# Mutating a minibinder against riboflavin kinase

An isoleucine on a β-strand, flanked in sequence by an arginine and a tyrosine, is the landmark of the surface studied here. It belongs to the target, riboflavin kinase from the Parcubacteria group.

Target sequence: MGIITIVGKLKSGRRIGRTIGFPTLNIPVSRVIKKDQWGVYFSLLKINGRIYPALTHLGPPKTFKLGRATCESYLLYFREKSPIIEVKKTLLLKLREIKNFPSIKELKKQIRQDVKAAKHFFGL

Starting design, a helical minibinder of 64 residues: MTLEEQQKELLEDLKEFAKEYKGKGPGFQKINLPKIFEKLAKSTEDPEEKKALKKAKKIAEKAQ

Computed backbone of the complex, before any changes:
Amino acid sequence: MGIITIVGKLKSGRRIGRTIGFPTLNIPVSRVIKKDQWGVYFSLLKINGRIYPALTHLGPPKTFKLGRATCESYLLYFREKSPIIEVKKTLLLKLREIKNFPSIKELKKQIRQDVKAAKHFFGL
Amino acid sequence: MTLEEQQKELLEDLKEFAKEYKGKGPGFQKINLPKIFEKLAKSTEDPEEKKALKKAKKIAEKAQ
Repeated sequence: MGIITIVGKLKSGRRIGRTIGFPTLNIPVSRVIKKDQWGVYFSLLKINGRIYPALTHLGPPKTFKLGRATCESYLLYFREKSPIIEVKKTLLLKLREIKNFPSIKELKKQIRQDVKAAKHFFGL
Repeated sequence: MTLEEQQKELLEDLKEFAKEYKGKGPGFQKINLPKIFEKLAKSTEDPEEKKALKKAKKIAEKAQ
């Protein structure tokens, strides 16, 4: 099993979201993702031809009806103003397993730790 | 897509990343592509992926 690559075409052009001050990008997953592939990964996002370092949360579907994994990325750095129409996510290395958090405070604490680890991994 | 083709694409993406982030902001180090591949190779348990990542490390070393 090689490196996980997830590609998305965003039909109406999407703007970057934000979570706890970090740019975020969620894309649909077109292929089956096994439970043992779930995790938080150091990753690269190619967005409209430009490469960005990120953390990618590849995890369970949000609803039973969809049945497809969620794939949300926290970008360490993002300066693109154009609408996002093409995304390629390359998941390099699993940092940790998916966790549930009892509060937003605990989630924020974990994401800040993950970002620190990602900066160290990428040499940023 | 074969494992070797995936590693070649990864190398190209990482080279592009290094060009975009070279010298950006305080606290940034120079991007060390061979070191990133070394870390990836040490972290993988798949022998064929490890072999491909070590090959990519060598290519990155020669490209610098």

Each candidate was made by mutating the best design so far, called the parent. All structures and mutational effects came from computation, and none was measured by experiment.

## 1. K24L

K24L was predicted to make the binder hold the target about as well as before. The starting design had no reliably modelled position on the target. In the candidate, the new loop leucine lay against target Tyr77, but this nonpolar contact brought no clear gain, and the mutation was not kept.

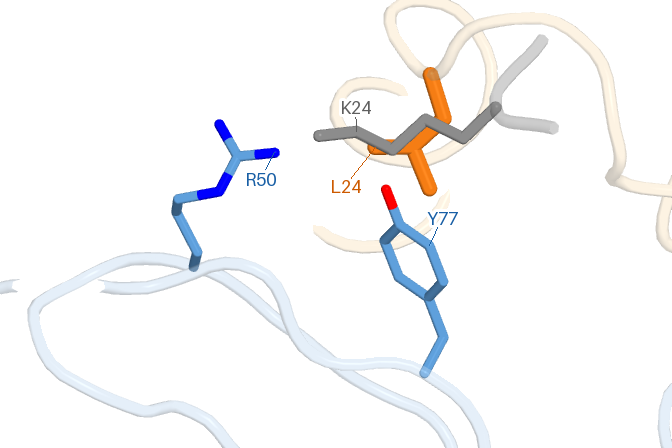
K24L near target Arg50 and Tyr77, with the old binder laid onto the new pose; the old side chain is gray, the new one orange and target residues blue. Only one of the repeated predictions is pictured each time, with dashes for its possible hydrogen bonds; the discussion ignores those that don't recur across predictions.

## 2. F28V

Given F28V, the candidate was expected to roughly equal the parent in binding. A small branched side chain replaced an aromatic ring in a binder loop and found no lasting contact with the target. The parent stayed.

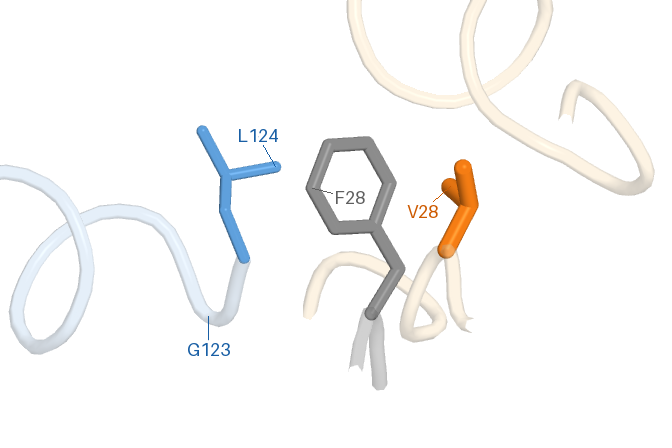
F28V with target Gly123 and Leu124.

## 3. D46E

The D46E candidate and the parent were predicted to bind about the same. The mutation lengthened a loop side chain while preserving its negative charge. Neither design could be placed reliably, so there were no contacts to compare, and the candidate was set aside.

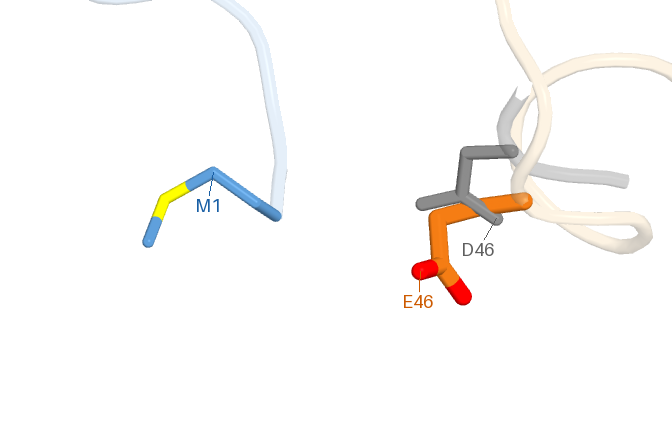
D46E with target Met1.

## 4. L3I

Carrying L3I, the binder formed a modelled interaction that roughly matched the parent's. This exchange of nonpolar isomers near the start of helix 1 left the docking as uncertain as before and was not retained.

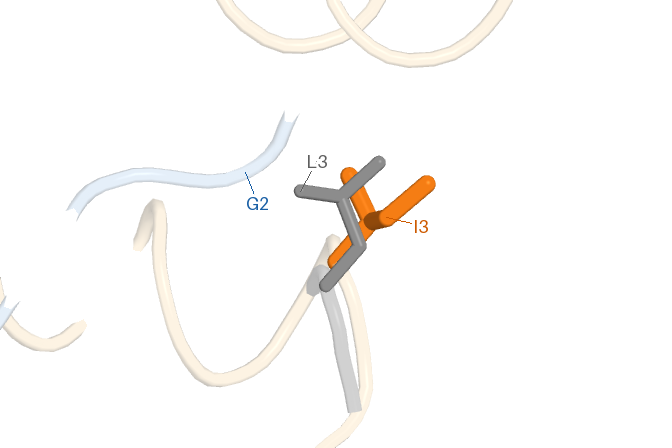
L3I with target Gly2.

## 5. F17R/L40E

For F17R/L40E, the computed call was worse binding. Hydrophobic residues in helices 1 and 2 both became charged. Losing nonpolar surface may have harmed the fold or a potential binding face, but no dependable pose was available to show this, and neither mutation was tried alone. Both were dropped.

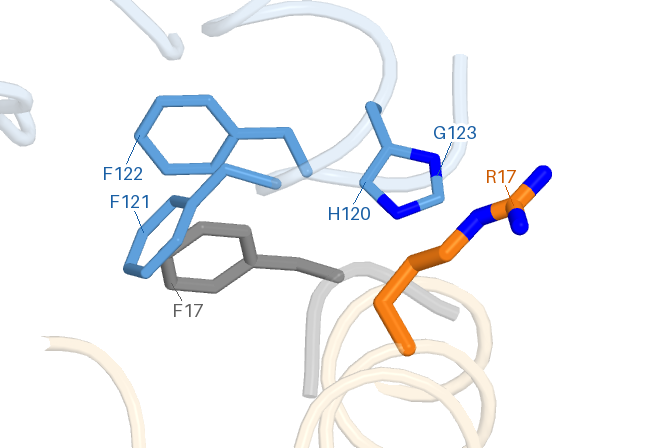
F17R near target His120, Phe121, Phe122 and Gly123, with the old binder laid onto the new pose.

## 6. E20P

The predicted effect of E20P on binding was negative. Proline lacks the backbone NH that a helix uses for hydrogen bonding, so it may have distorted helix 1, besides removing a carboxylate. With both poses uncertain, contacts could not settle the cause. Binder Glu20 stayed.

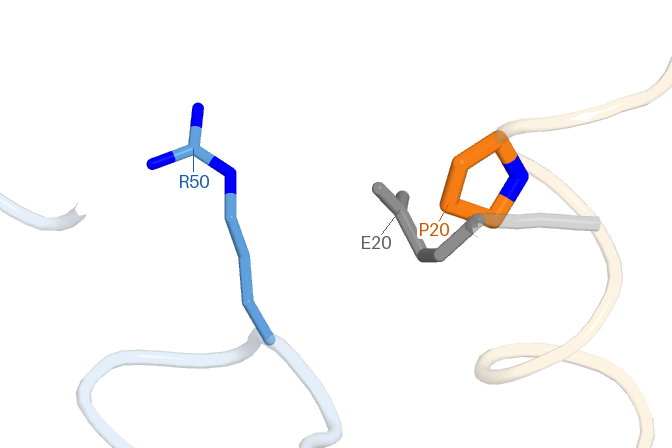
E20P with target Arg50.

## 7. L10Y/Y21F

L10Y/Y21F made predicted binding worse. Helix 1 gained a bulky aromatic ring at position 10 and lost a hydroxyl at position 21. The binder still had no well-defined placement, so the loss could not be traced to a contact or to either mutation. The starting design remained the parent.

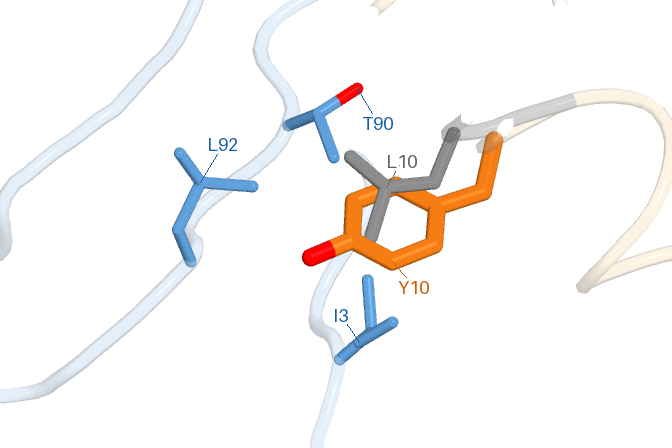
L10Y with target Ile3, Thr90 and Leu92.

## 8. E16Q

Given E16Q, the candidate was expected to surpass the parent in binding. A well-defined pose appeared, in which Gln16 on binder helix 1 hydrogen-bonded to target Lys46 and the backbone of Gly49, and rested against target Ile51.

Glutamine is about the size of glutamate, but its neutral amide can donate hydrogen bonds as well as accept them. That probably suited the backbone at target Gly49, since a carbonyl needs a donor and a carboxylate cannot supply one. This candidate became the parent.

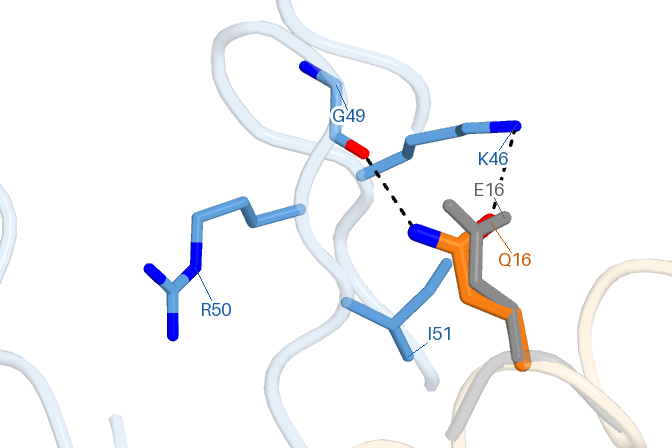
E16Q with target Lys46, Gly49, Arg50 and Ile51.

## 9. D13Q/Q16I

Against the parent, the D13Q/Q16I candidate was predicted to bind far more weakly. In the parent, Asp13 on helix 1 formed salt bridges with target Lys46 and Lys88 and lay against Ile51, one helical turn from binder Gln16.

The mutations removed the charge at 13 and the amide at 16, and the pose became uncertain again. Losing the recently gained hydrogen bonds was a plausible cause, although the two effects could not be separated. Neither mutation was kept.

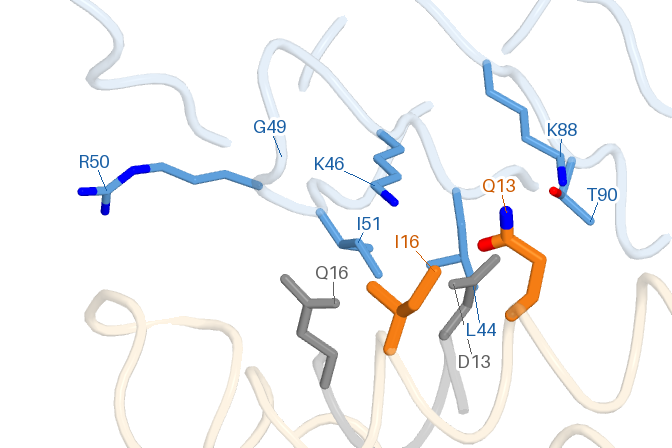
D13Q/Q16I with target residues including Lys46, Gly49, Ile51 and Lys88.

## 10. E49M/K54L

Carrying E49M/K54L, the binder formed a far stronger modelled interaction than the parent. Both positions lay in helix 3. Binder Glu49 had leaned on target Met1 and hydrogen-bonded to the backbone of Met1 and Gly2, whereas Met49 only grazed target Ile3. Position 54 had no persistent target contact before or after.

These local changes did not explain the gain. Elsewhere, binder Leu10 now met target Ile3 and binder Pro26 met target Leu124, suggesting that the binder had settled differently. Both mutations were carried forward, with the credit shared.

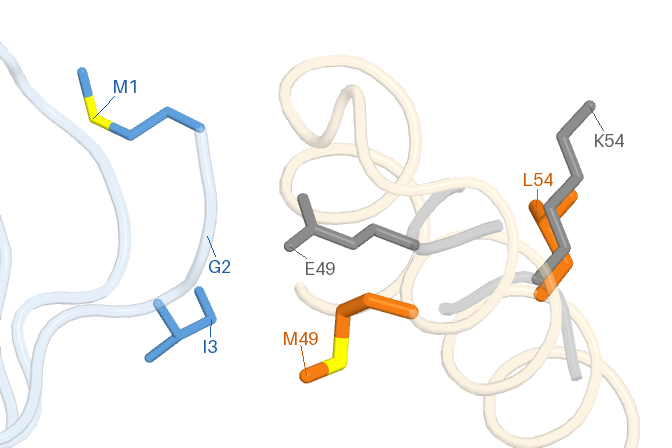
E49M/K54L with target Met1, Gly2 and Ile3.

## 11. E20D/L40F

For E20D/L40F, the computed call was far worse binding. Binder Glu20 had hydrogen-bonded to the backbone of target Ile51, while Leu40 on helix 2 had nestled against target Leu92 and Phe121. The candidate no longer docked reliably. Aspartate may have been too short to reach the strand, or phenylalanine too large for the hydrophobic patch, or both. The pair was discarded.

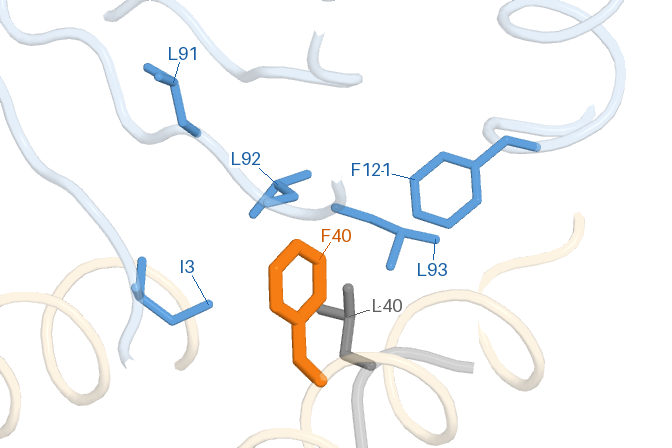
L40F near target Ile3, Leu92, Leu93 and Phe121, with the candidate laid onto the earlier design's pose.

## 12. S43A

The predicted effect of S43A on binding was strongly negative. Serine and alanine at this helix 2 position each only brushed target Leu93, so the local contact offered no explanation.

Farther away, binder Phe17 and Pro26 lost contact with target Leu124, which met binder Ile31 instead. That rearrangement may have caused the loss, though its link to the missing hydroxyl was unclear. Binder Ser43 stayed.

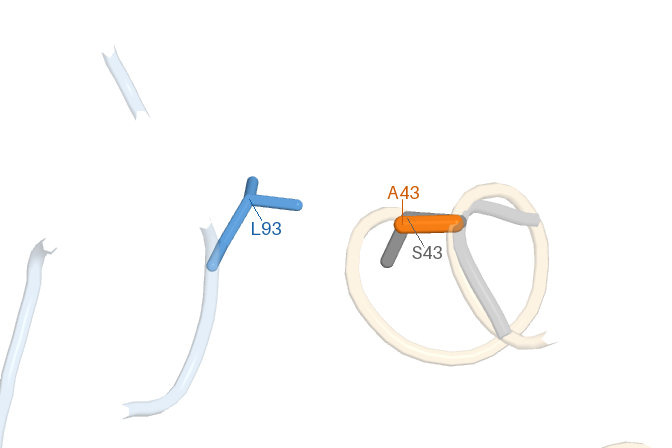
S43A with target Leu93.

## 13. K30G

K30G made predicted binding far worse. The loop lysine had no stable partner on the target, and the glycine only skimmed target Gly123. Binder Glu20 gained contact with target Arg50, but binder Phe17 and Pro26 again parted from target Leu124. Glycine allows more backbone conformations and may have loosened the loop that positioned Pro26. The parent was retained.

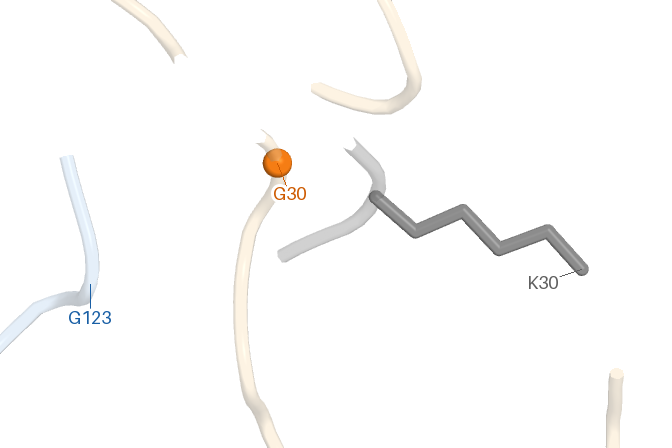
K30G near target Gly123, with the old binder laid onto the new pose.

## 14. D13M/M49Q

Given D13M/M49Q, the candidate was expected to bind about as well as the parent. Binder position 13 gave up its salt bridges and its contact with target Ile51, and the methionine lay against target Leu44 and Thr90 instead. Binder Gln49 made only glancing contact with target Met1 and Gly2.

Binder Gln16 also lost its hydrogen bond to target Lys46, while binder Glu20 gained packing against target Ile51. New nonpolar contacts may have offset the lost polar ones. The mutations were not kept.

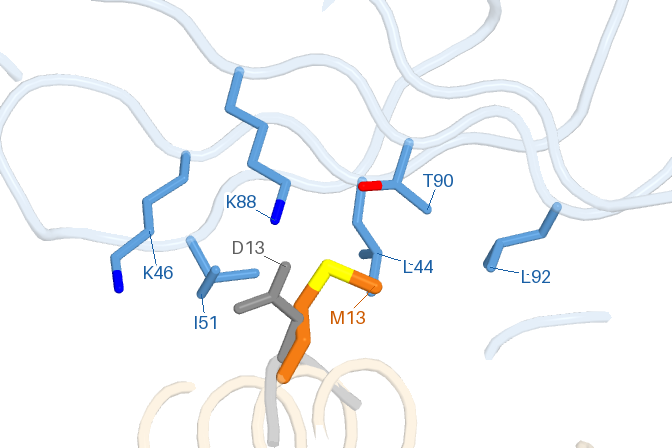
D13M with target residues including Leu44, Lys46, Lys88 and Thr90.

## 15. Q7M

Against the parent, the Q7M candidate was predicted to bind more tightly. Neither side chain at this helix 1 position made lasting contact with the target, and binder Leu10 lost its contact with target Ile3, so the interface did not explain the gain. Methionine may have acted through the binder's own packing. This candidate became the parent.

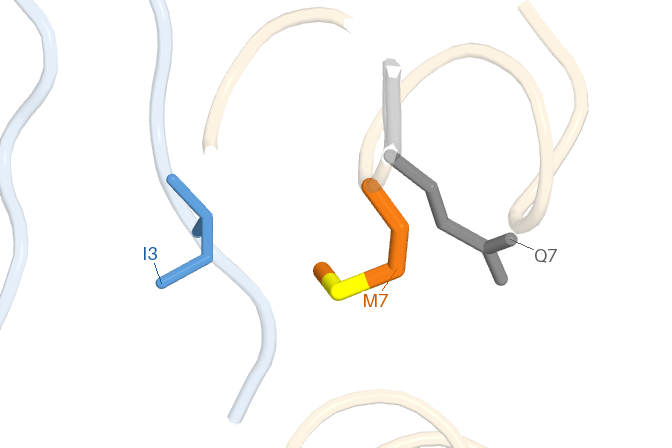
Q7M with target Ile3.

## 16. K15L/Y21F

Carrying K15L/Y21F, the binder formed a modelled interaction about as strong as the parent's. Position 15 on helix 1 did not engage the target steadily in either form. Binder Phe21 lost the tyrosine's hydrogen bond to the backbone of target Ile51 but kept the ring's contacts with Pro53, Tyr77 and Leu124.

The ring therefore seemed to matter more than the hydroxyl, although K15L or new packing of binder Glu20 against target Ile51 could have masked a loss. The parent stayed.

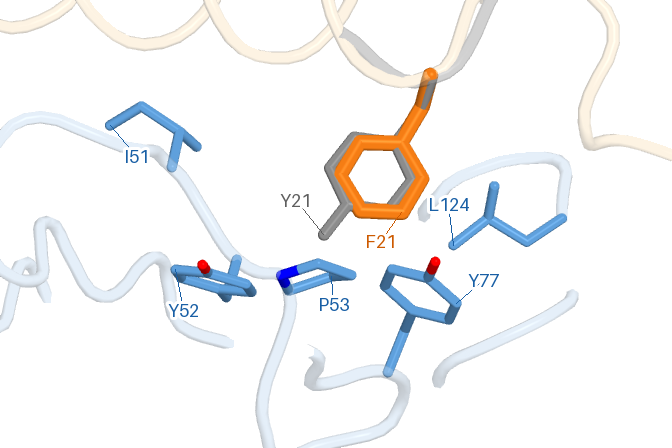
Y21F with target Ile51, Tyr52, Pro53, Tyr77 and Leu124.

## 17. Q16W

For Q16W, the computed call was far worse binding. Tryptophan lay against target Arg50 and Ile51 but did not reproduce the glutamine's hydrogen bonds to Lys46 and Gly49. Binder Glu20 also lost its bond to the backbone of target Ile51.

The large ring probably kept helix 1 from seating properly along the strand, and a new contact between binder Leu10 and target Leu92 did not make up the difference. The mutation was dropped.

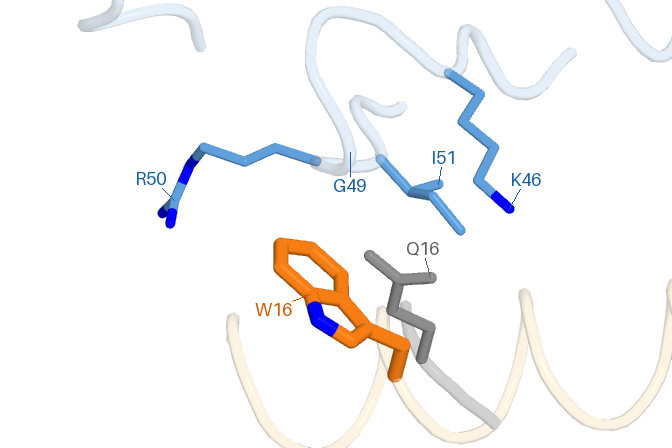
Q16W with target Lys46, Gly49, Arg50 and Ile51.

## The final design

The best design was candidate 15, carrying Q7M/E16Q/E49M/K54L. It had a well-defined modelled interface and was predicted to bind far better than the starting design.

Final sequence: MTLEEQMKELLEDLKQFAKEYKGKGPGFQKINLPKIFEKLAKSTEDPEMKKALLKAKKIAEKAQ

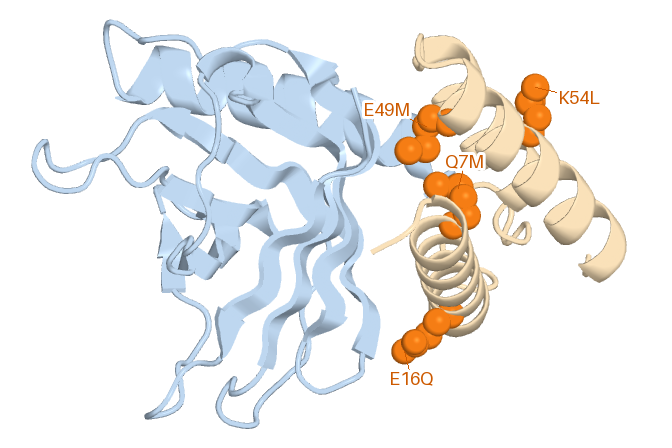
The whole final complex, with the target pale blue, the binder pale orange and the side chains that differ from the start as orange spheres.

## What this target wants from a binder

The predictions favored a helix presenting slender polar side chains to the region around target Ile51. The clearest case was binder Gln16, whose amide reached target Lys46 and the Gly49 backbone, and which outperformed both glutamate and tryptophan. Binder Glu20 reached the Ile51 backbone, and Gln6 that of target Ile3. Binder Glu9 paired with target Lys88, and Asp13 with Lys46 and Lys88, although methionine at 13 was tolerated alongside M49Q.

They also favored a hydrophobic face beside these polar contacts. Binder Leu14 and Phe17 covered target Leu44, and the rings of Phe17 and Tyr21 met target Pro53 and Leu124, with the hydroxyl apparently optional. From helix 2, Ile36, Lys39 and Leu40 gathered around target Phe121. Loop residue Pro26 also met target Leu124, a contact that appeared with a large predicted gain and vanished in the large losses from S43A and K30G. Binder Met7 and the Met49/Leu54 pair were favored despite little direct contact.

The predictions argued against a bulky ring at binder position 16, proline at 20, glycine at 30 and alanine at 43. They also disfavored charges at 17 and 40, D13Q/Q16I, E20D/L40F and L10Y/Y21F, each judged as a pair.